Engineer: What is the target?

Analyst: It is a DUF7668 domain-containing protein from an unclassified Pseudoxanthomonas, possibly just one domain of it. The site is a set of strands with exposed hydrophobic side chains, bordered by loops and many charged residues. All structures and binding outcomes here are computed, not measured.

Engineer: The target sequence is: MTQPDDIVPVQRNEDREQVVPSAWRPTIAAIVAAFRDGDFALERGIADVSLRASIDGAWLSDNVAAYGGTLDTLPPETWWTSVYVWMGEWWEVLVDLFTVEEGRSDLVLFLRVRERASKYEFEVTSLHVP

The starting binder, a nanobody, is: QVQLQESGGGLVQAGSSLRLACAATGSVSNINQVGWYRQAPGKQRGMVAIIESDGKVDYADSVKGRFTISRDNAKNTVYLQMNSLKPEDTATYYCHALGIRSIDGILRILLYWGQGTQVTVSS

The two are predicted to dock like this:
């Protein structure tokens, strides 16, 4: 198991899932913090993050409400179980979410990450129980 | 265990149409997306089209407007309708599925590939 301070590199492995790269973790944590604060539309903005065009903040908020919990900030433990995989033109990223009531929840944040001009762009695609 | 079985490949002339099918059997309830990838000799395997469990679709720019991905949930089958075929569409086409499950509280991505079906478009 990789410890929280270890550097986990970005890799393009289409054959198996891997632990989420260290470089992406601050941005993902910021997304979840925004959602915890009620900003599911990401209106306050996070650099290089957007919602998928076919979804909106109300839909994401409704998914959390239907689950029946209160989102918490991401603890370091999420990185032990969250995964990503190379899909040929983007990475699919699955992040285990936590609620205040449960700790580890069944909710998963779904992201697509793309590399553009030496930067990573993050697209929120869903938040639901897979 | 999921098995993907492709059909519908062949040799056709430019401008023709083909329809590929990918039938999934086995533990199909965990599948979150199914798609088509293609690989021509000397090139990287690339995404062609993907359909997600909620019906959202994505296409490679090179096939937009010509190819359509669709799904028949009753048959657990995903189709790729390929119209206005060009010689540059010549490739082996692979069905791919991404599944997700939690095993002992740990997320697992399950990746499945078909054996591939050859599409050859002559000029």
């Amino acid at each position: 198991m990789t410890q929280p301070d270890d550097i986990v590199p970005v890799q393009r492995n289409e054959d198996r899932e891997q632990v989420v790269p260290s470089a992406w973790r601050p941005t993902i944590a910021a997304i979840v913090a925004a959602f915890r604060d009620g900003d599911f539309a990401l209106e306050r903005g996070i650099a290089d993050v957007s919602l998928r065009a076919s979804i909106d903040g109300a839909w994401l908020s409704d998914n959390v409400a239907a689950y029946g919990g209160t989102l918490d900030t991401l603890p370091p433990e999420t990185w032990w179980t969250s995964v990503y995989v190379w899909m040929g033109e983007w990475w699919e990223v699955l992040v285990d979410l936590f609620t205040v009531e449960e700790g580890r929840s069944d909710l998963v944040l779904f992201l697509r990450v793309r590399e553009r001009a030496s930067k990573y762009e993050f697209e929120v695609t869903s938040l639901h129980v897979p | 265990q999921v098995q993907l079985q492709e059909s519908g490949g062949g040799l056709v002339q430019a401008g023709s149409s083909l329809r590929l099918a990918c039938a999934a059997t086995g533990s199909v309830s965990n599948i979150n997306q199914v798609g088509w990838y293609r690989q021509a000799p000397g090139k990287q395997r690339g995404m062609v089209a993907i359909i997600e469990s909620d019906g959202k679709v994505d296409y490679a720019d090179s096939v937009k407007g010509r190819f359509t991905i669709s799904r028949d949930n009753a048959k657990n089958t995903v189709y790729l309708q390929m119209n206005s075929l060009k010689p540059e569409d010549t490739a082996t086409y692979y069905c791919h599925a991404l599944g997700i499950r939690s095993i002992d509280g740990i997320l697992r991505i399950l990746l499945y590939w078909g054996q591939g079906t050859q599409v050859t478009v002559s000029s």

How do they meet?

Analyst: Numbering each chain sequentially, without an antibody scheme, the binder's CDR3 lies across target Val83, Val85, Leu94 and Phe110. Its CDR2 faces target Arg52, Trp90 and Arg112, while its framework reaches Glu14, Met87 and Trp90.

Engineer: Each trial modifies the current lead, the best design so far. The first is p.Asp58Thr in CDR2, where the aspartate forms salt bridges with target Arg52 and Arg112. What's the predicted binding outcome?

Analyst: No meaningful shift, so the starting design stays. Thr58 gives up both bridges and packs on target Trp90, which may compensate. Binder Lys56 also ends up near the like-charged target Arg52.

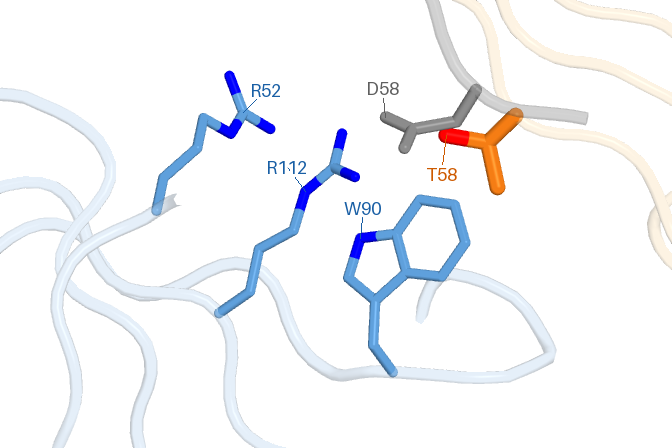
The p.Asp58Thr mutation beside target Arg52, Trp90 and Arg112, with the old side chain gray, the new one orange and target residues blue. Each close-up shows one of several predicted models, with close polar atoms joined by dashes; the text goes by what most predictions agree on, which may be fewer bonds.

Engineer: In CDR3, Ser102 has no steady contact, and Leu107 rests on target Leu94, Asp96 and Val108. Is binding predicted to be better with p.Ser102Arg and p.Leu107Ile together?

Analyst: Yes, better, and this becomes the current lead. Arg102 forms a salt bridge with target Asp96, Ile107 adds Val83 to leucine's contacts, and binder Ile109 gains a backbone hydrogen bond to target Glu17. Charge pairing and closer packing could both help, but neither mutation is isolated.

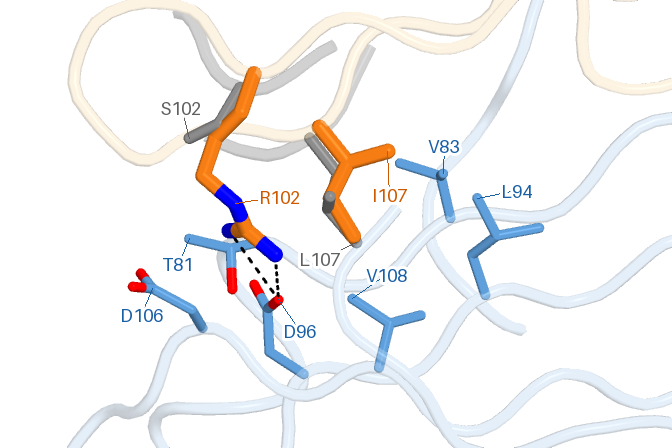
The p.Ser102Arg and p.Leu107Ile mutations with target Val83, Leu94, Asp96 and Val108.

Engineer: Ile50 in CDR2 packs against target Trp90. Would p.Ile50Leu hurt the binder's modelled grip?

Analyst: No, it should hold steady, and the current lead stays. Leucine meets the same ring, which apparently accepts either branching pattern.

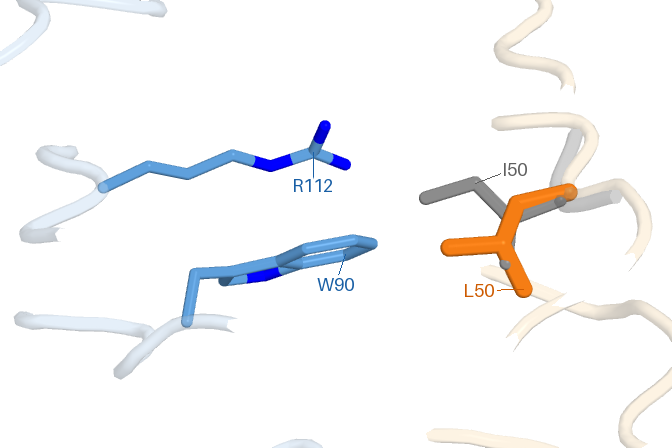
The p.Ile50Leu mutation near target Trp90 and Arg112.

Engineer: Ile109 in CDR3 touches target Glu17, Val83, Val85 and Leu94, besides making that backbone bond. Is p.Ile109Val a poorer predicted binder than the current lead?

Analyst: No, an equivalent one, so it isn't kept. The shorter valine retains only the Glu17 contacts, while binder Gln33 gains a hydrogen bond to target Glu92. Either that compensates or the lost packing matters little.

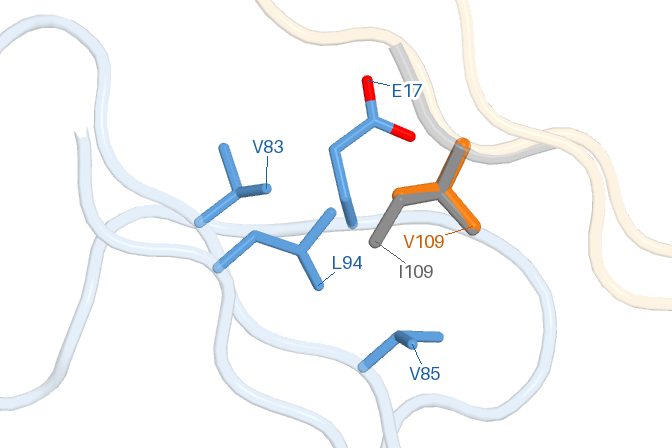
The p.Ile109Val mutation with target Glu17, Val83, Val85 and Leu94.

Engineer: And what's the computed outcome of replacing that same isoleucine through p.Ile109Leu?

Analyst: No meaningful shift, and Ile109 stays. Leucine preserves the packing but loses the backbone bond to target Glu17, suggesting that bond is dispensable.

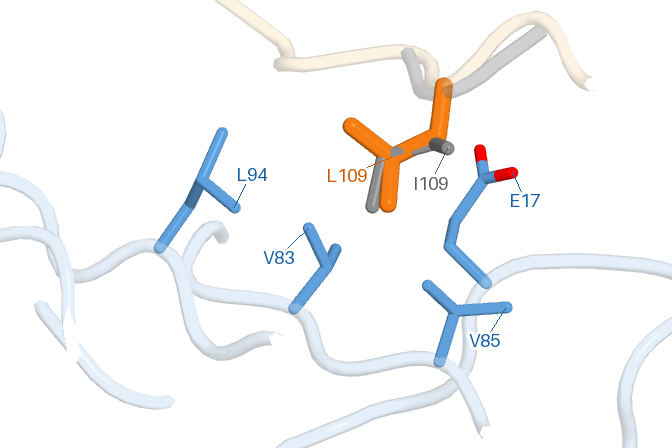
The p.Ile109Leu mutation amid target Glu17, Val83, Val85 and Leu94.

Engineer: In CDR3, Arg102 pairs with target Asp96, and Leu111 grazes target Glu14, Asp15 and Val85. Do p.Arg102Pro and p.Leu111Arg together give better predicted binding?

Analyst: No, far worse, and both are dropped. Pro102 has no steady contact. Arg111 hydrogen-bonds to the backbone of target Glu14 and lies against Asp15 and Val85, but binder Arg108 and Ile109 lose their polar links to target Glu17. The missing salt bridge, proline's backbone constraint or arginine's bulk could each contribute; this trial can't separate them.

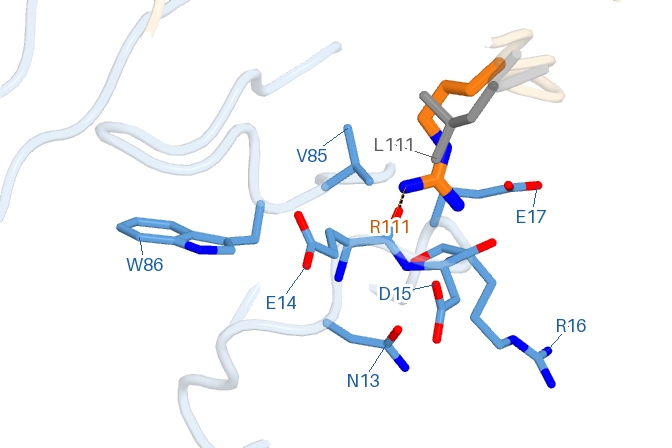
The p.Leu111Arg mutation with target Glu14, Asp15, Glu17 and Val85.

Engineer: Ile106 in CDR3 only brushes target Thr81. Would p.Ile106Phe weaken predicted binding?

Analyst: No, it should hold steady, leaving the current lead in place. The larger ring packs on Thr81, but that contact is probably too peripheral to matter much.

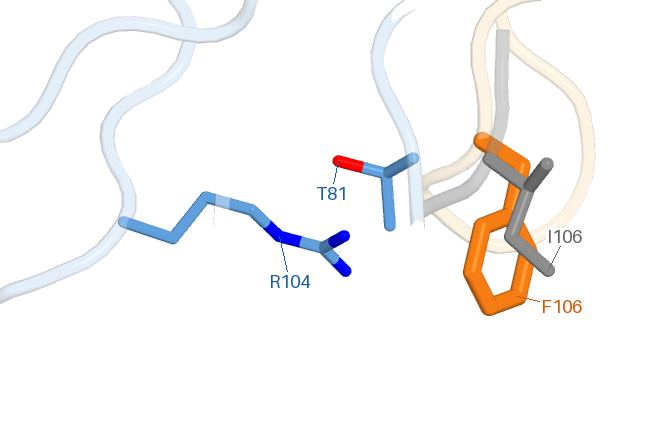
The p.Ile106Phe mutation near target Thr81 and Arg104.

Engineer: Is p.Ile106Leu, replacing the same lightly engaged isoleucine, expected to be a poorer binder?

Analyst: No, an equivalent binder, and Ile106 remains. Leucine also settles against target Thr81, again suggesting that extra packing there buys little.

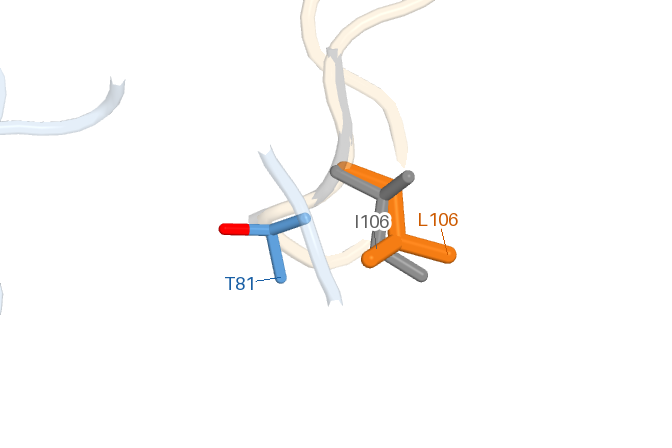
The p.Ile106Leu mutation beside target Thr81.

Engineer: Val57 in CDR2 makes glancing contact with target Arg52. What's the predicted outcome of p.Val57Glu?

Analyst: No meaningful shift, so valine stays. Glu57 finds no steady partner. An opposite charge nearby probably helps only if the side chains can actually meet.

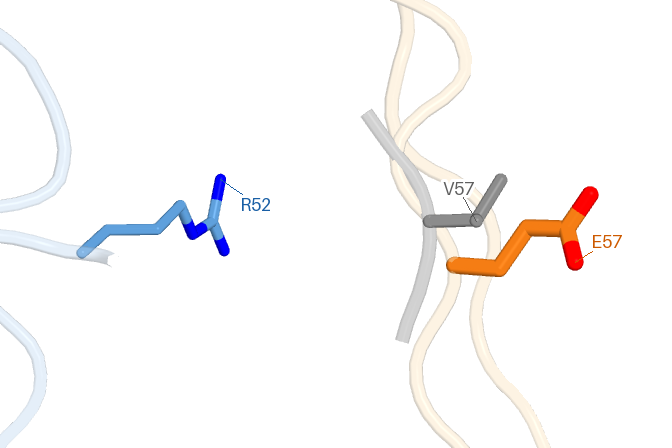
The p.Val57Glu mutation near target Arg52.

Engineer: In the current lead's CDR2, Glu52 forms salt bridges with target Arg52 and Arg112, and Asp58 with Arg112. Is modelled binding better with p.Glu52Gln and p.Asp58Gly?

Analyst: No, about the same, and neither is kept. Gln52 hydrogen-bonds to Arg112, while Gly58 loses contact. Elsewhere, binder Arg45 gains a salt bridge with target Asp15. The CDR2 bridges seem replaceable, perhaps because exposed charges are already well solvated by water.

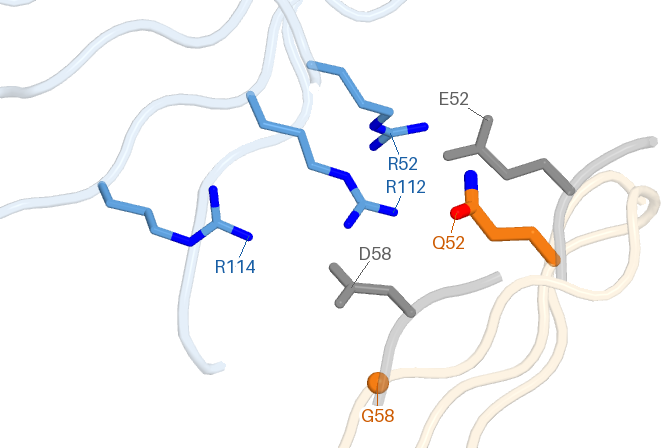
The p.Glu52Gln and p.Asp58Gly mutations with target Arg52, Arg112 and Arg114.

Engineer: Lys56 in CDR2 rests against target Ile55. Would p.Lys56Tyr hurt the predicted grip?

Analyst: No, it would improve it, making this the current lead. Tyr56 packs on target Arg52, while binder Gln33 hydrogen-bonds to target Glu92 and binder Leu111 packs on target Val85. An aromatic ring can lie favorably against arginine, and removing a positive charge from this basic patch plausibly helps too.

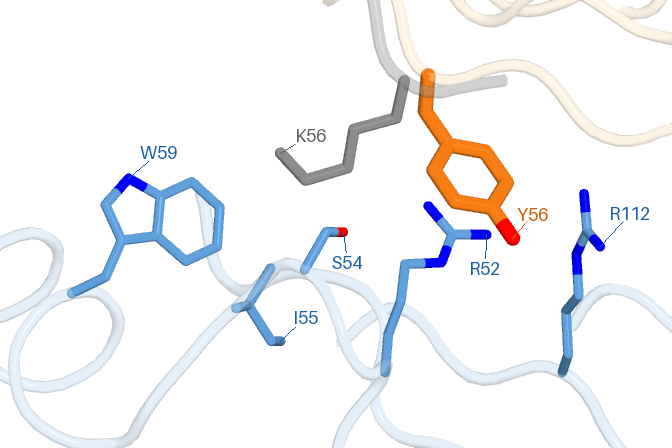
The p.Lys56Tyr mutation with target Arg52, Ser54, Ile55 and Arg112.

Engineer: Ile109 still contacts target Glu17, Val83, Val85 and Leu94. With Tyr56 present, is p.Ile109Leu a poorer predicted binder?

Analyst: No, an equivalent one, so isoleucine stays. This time leucine keeps the backbone bond to Glu17 as well as the packing. The position appears tolerant of similar aliphatic side chains.

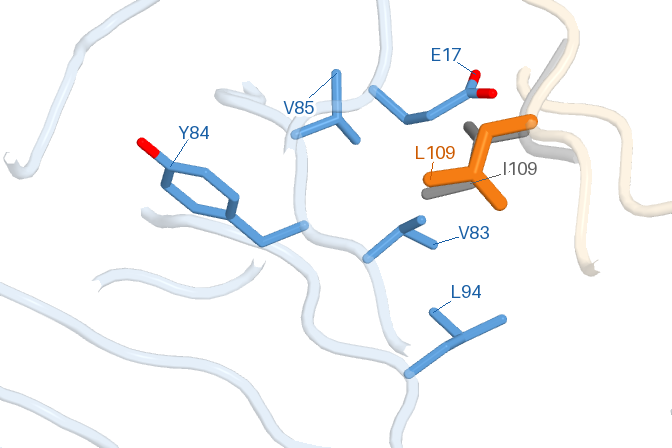
The p.Ile109Leu mutation against target Glu17, Val83, Val85 and Leu94.

Engineer: Ile100 in CDR3 sits on target Leu94, Phe110 and Pro130. What's the computed outcome of p.Ile100Lys?

Analyst: No meaningful shift, and it isn't adopted. Lysine still packs on Leu94 and Phe110 and forms a salt bridge with target Glu92, which loses its contacts with binder Gln33 and Leu98. Lysine's hydrocarbon stem probably stands in for isoleucine, while the polar changes roughly cancel.

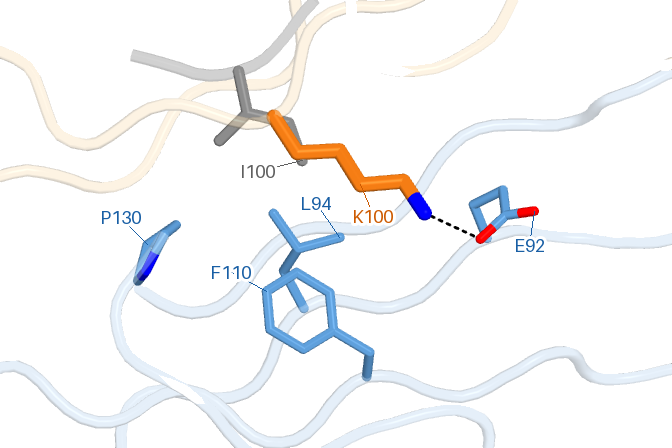
The p.Ile100Lys mutation with target Glu92, Leu94, Phe110 and Pro130.

Engineer: Leu98 in CDR3 packs against target Met87 and Glu92. Is binding expected to be better with p.Leu98Ser?

Analyst: No, worse, so leucine stays. Serine scarcely reaches Met87. Binder Gln33 loses its bond to target Glu92, and binder Ile109 loses its bond to Glu17 and its packing on Leu94. Leucine's bulk likely fills space and helps seat the loop.

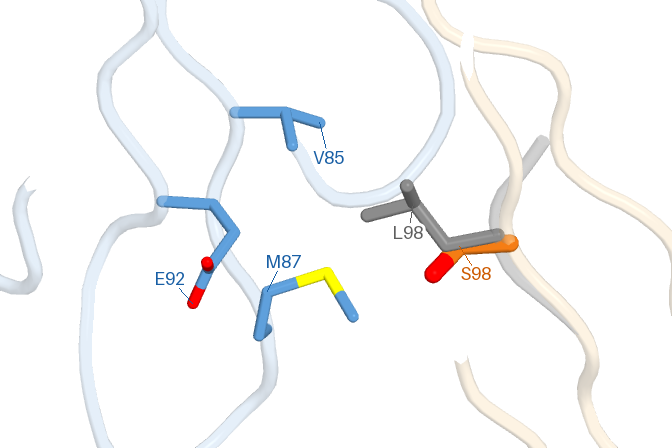
The p.Leu98Ser mutation with target Val85, Met87 and Glu92.

Engineer: Arg108 in CDR3 forms a salt bridge with target Glu17. Would p.Arg108Tyr hurt modelled binding?

Analyst: No, it should hold steady, and the current lead stands. Tyrosine only skims Glu17, and binder Ile109 loses its backbone bond there. These links seem to contribute little, so their loss alone is unlikely to explain the earlier drop with p.Arg102Pro and p.Leu111Arg.

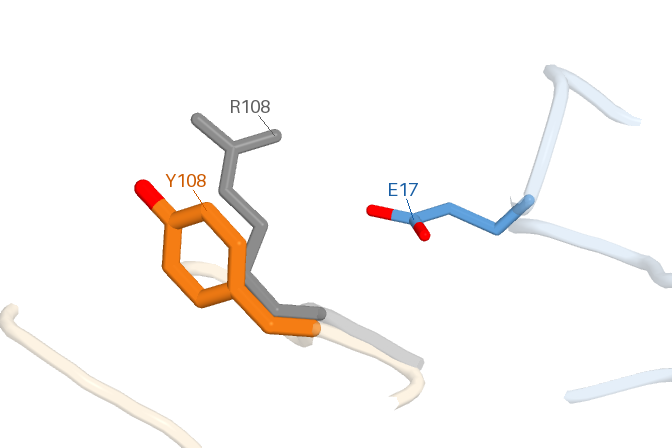
The p.Arg108Tyr mutation beside target Glu17.

Engineer: The next trial pairs p.Ile50Leu, where isoleucine meets target Trp90, with p.Leu98Ala, where leucine meets target Met87 and Glu92. Is this a poorer predicted binder?

Analyst: Yes, a poorer one, and both are dropped. Leu50 keeps the Trp90 contact, but Ala98 hardly touches Met87, and binder Gln33 again loses Glu92. Since p.Ile50Leu alone was neutral on an earlier lead, alanine is the likelier cause. Together with the serine result, that suggests position 98 needs bulk as well as hydrophobicity.

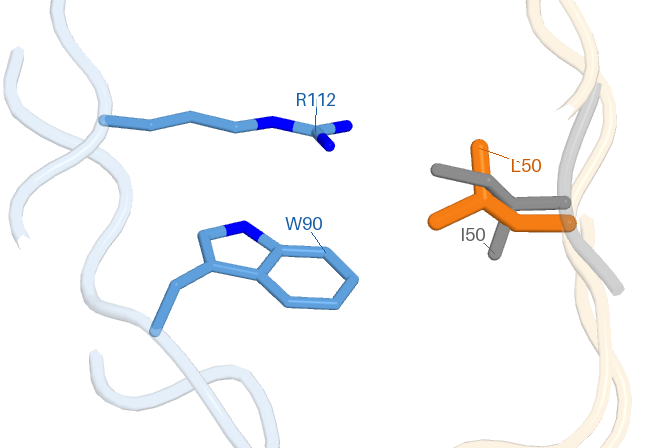
The p.Ile50Leu mutation with target Trp90 and Arg112.

Engineer: Asp58 still forms a salt bridge with target Arg112. What's the predicted outcome of p.Asp58Thr on the current lead?

Analyst: An improvement, and it becomes the current lead. Thr58 packs on target Trp90 and hydrogen-bonds to Arg112, a bond absent in the first trial, when this mutation was neutral. Aspartate also has only the Arg112 bridge to give up now, and Tyr56 has replaced the lysine near target Arg52. Those differences may explain the gain, though the CDR3 mutations are part of the new background too.

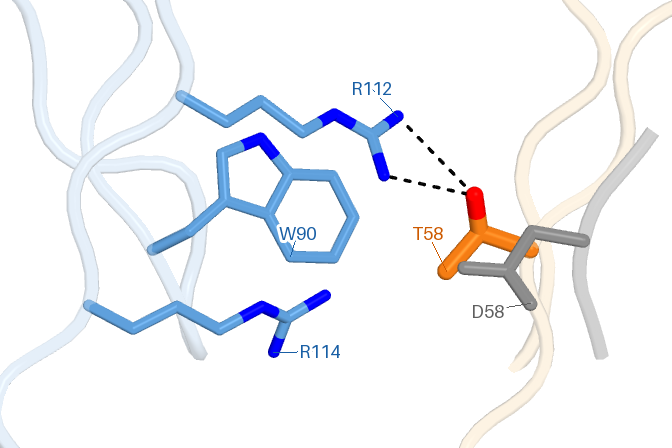
The p.Asp58Thr mutation with target Trp90, Arg112 and Arg114.

Engineer: Gly105 in CDR3 makes a backbone hydrogen bond to target Arg104. Is predicted binding better with p.Gly105Asp?

Analyst: No, about the same, so glycine stays. Asp105 lies against Arg104 and forms a salt bridge, which probably just substitutes for the backbone bond.

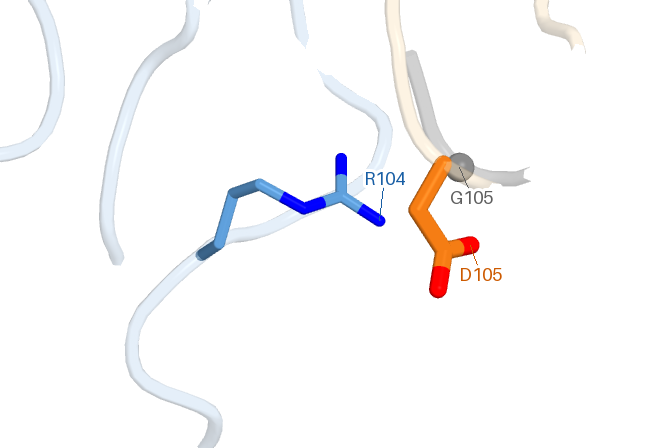
The p.Gly105Asp mutation beside target Arg104.

Engineer: Which design is best overall?

Analyst: The one carrying p.Lys56Tyr, p.Asp58Thr, p.Ser102Arg and p.Leu107Ile. It is predicted to bind far better than the start, with a confidently modelled interface. Its sequence is: QVQLQESGGGLVQAGSSLRLACAATGSVSNINQVGWYRQAPGKQRGMVAIIESDGYVTYADSVKGRFTISRDNAKNTVYLQMNSLKPEDTATYYCHALGIRRIDGIIRILLYWGQGTQVTVSS

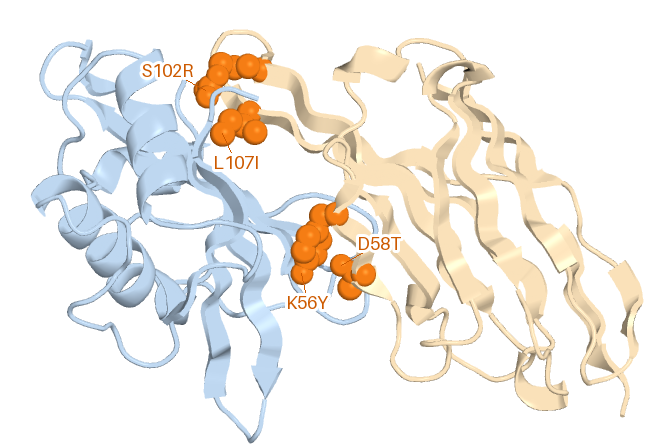
The final complex, with the target pale blue, the binder pale orange and side chains that differ from the start as orange spheres.

Engineer: So what does this target want from a binder?

Analyst: The predictions favor hydrophobic CDR3 side chains across the target's strands. Binder position 98 has the clearest need, a bulky residue such as leucine against target Met87. Binder Ile100, Ile107 and Ile109 cover the patch around target Leu94, with room for lysine at 100 and valine or leucine at 109. Binder Arg102, paired with target Asp96, is favored together with Ile107.

In CDR2, they favor an aromatic ring at 56 against target Arg52, and isoleucine or leucine at 50 against Trp90. With the other retained mutations present, threonine at 58 is preferred, offering a methyl group for target Trp90 and a hydroxyl for Arg112.

They argue against small residues at 98 and against combining proline at 102 with arginine at 111. Extra packing at 106 or an acid at 57 or 105 brings no predicted gain, so a new contact is not by itself a sign of a better design.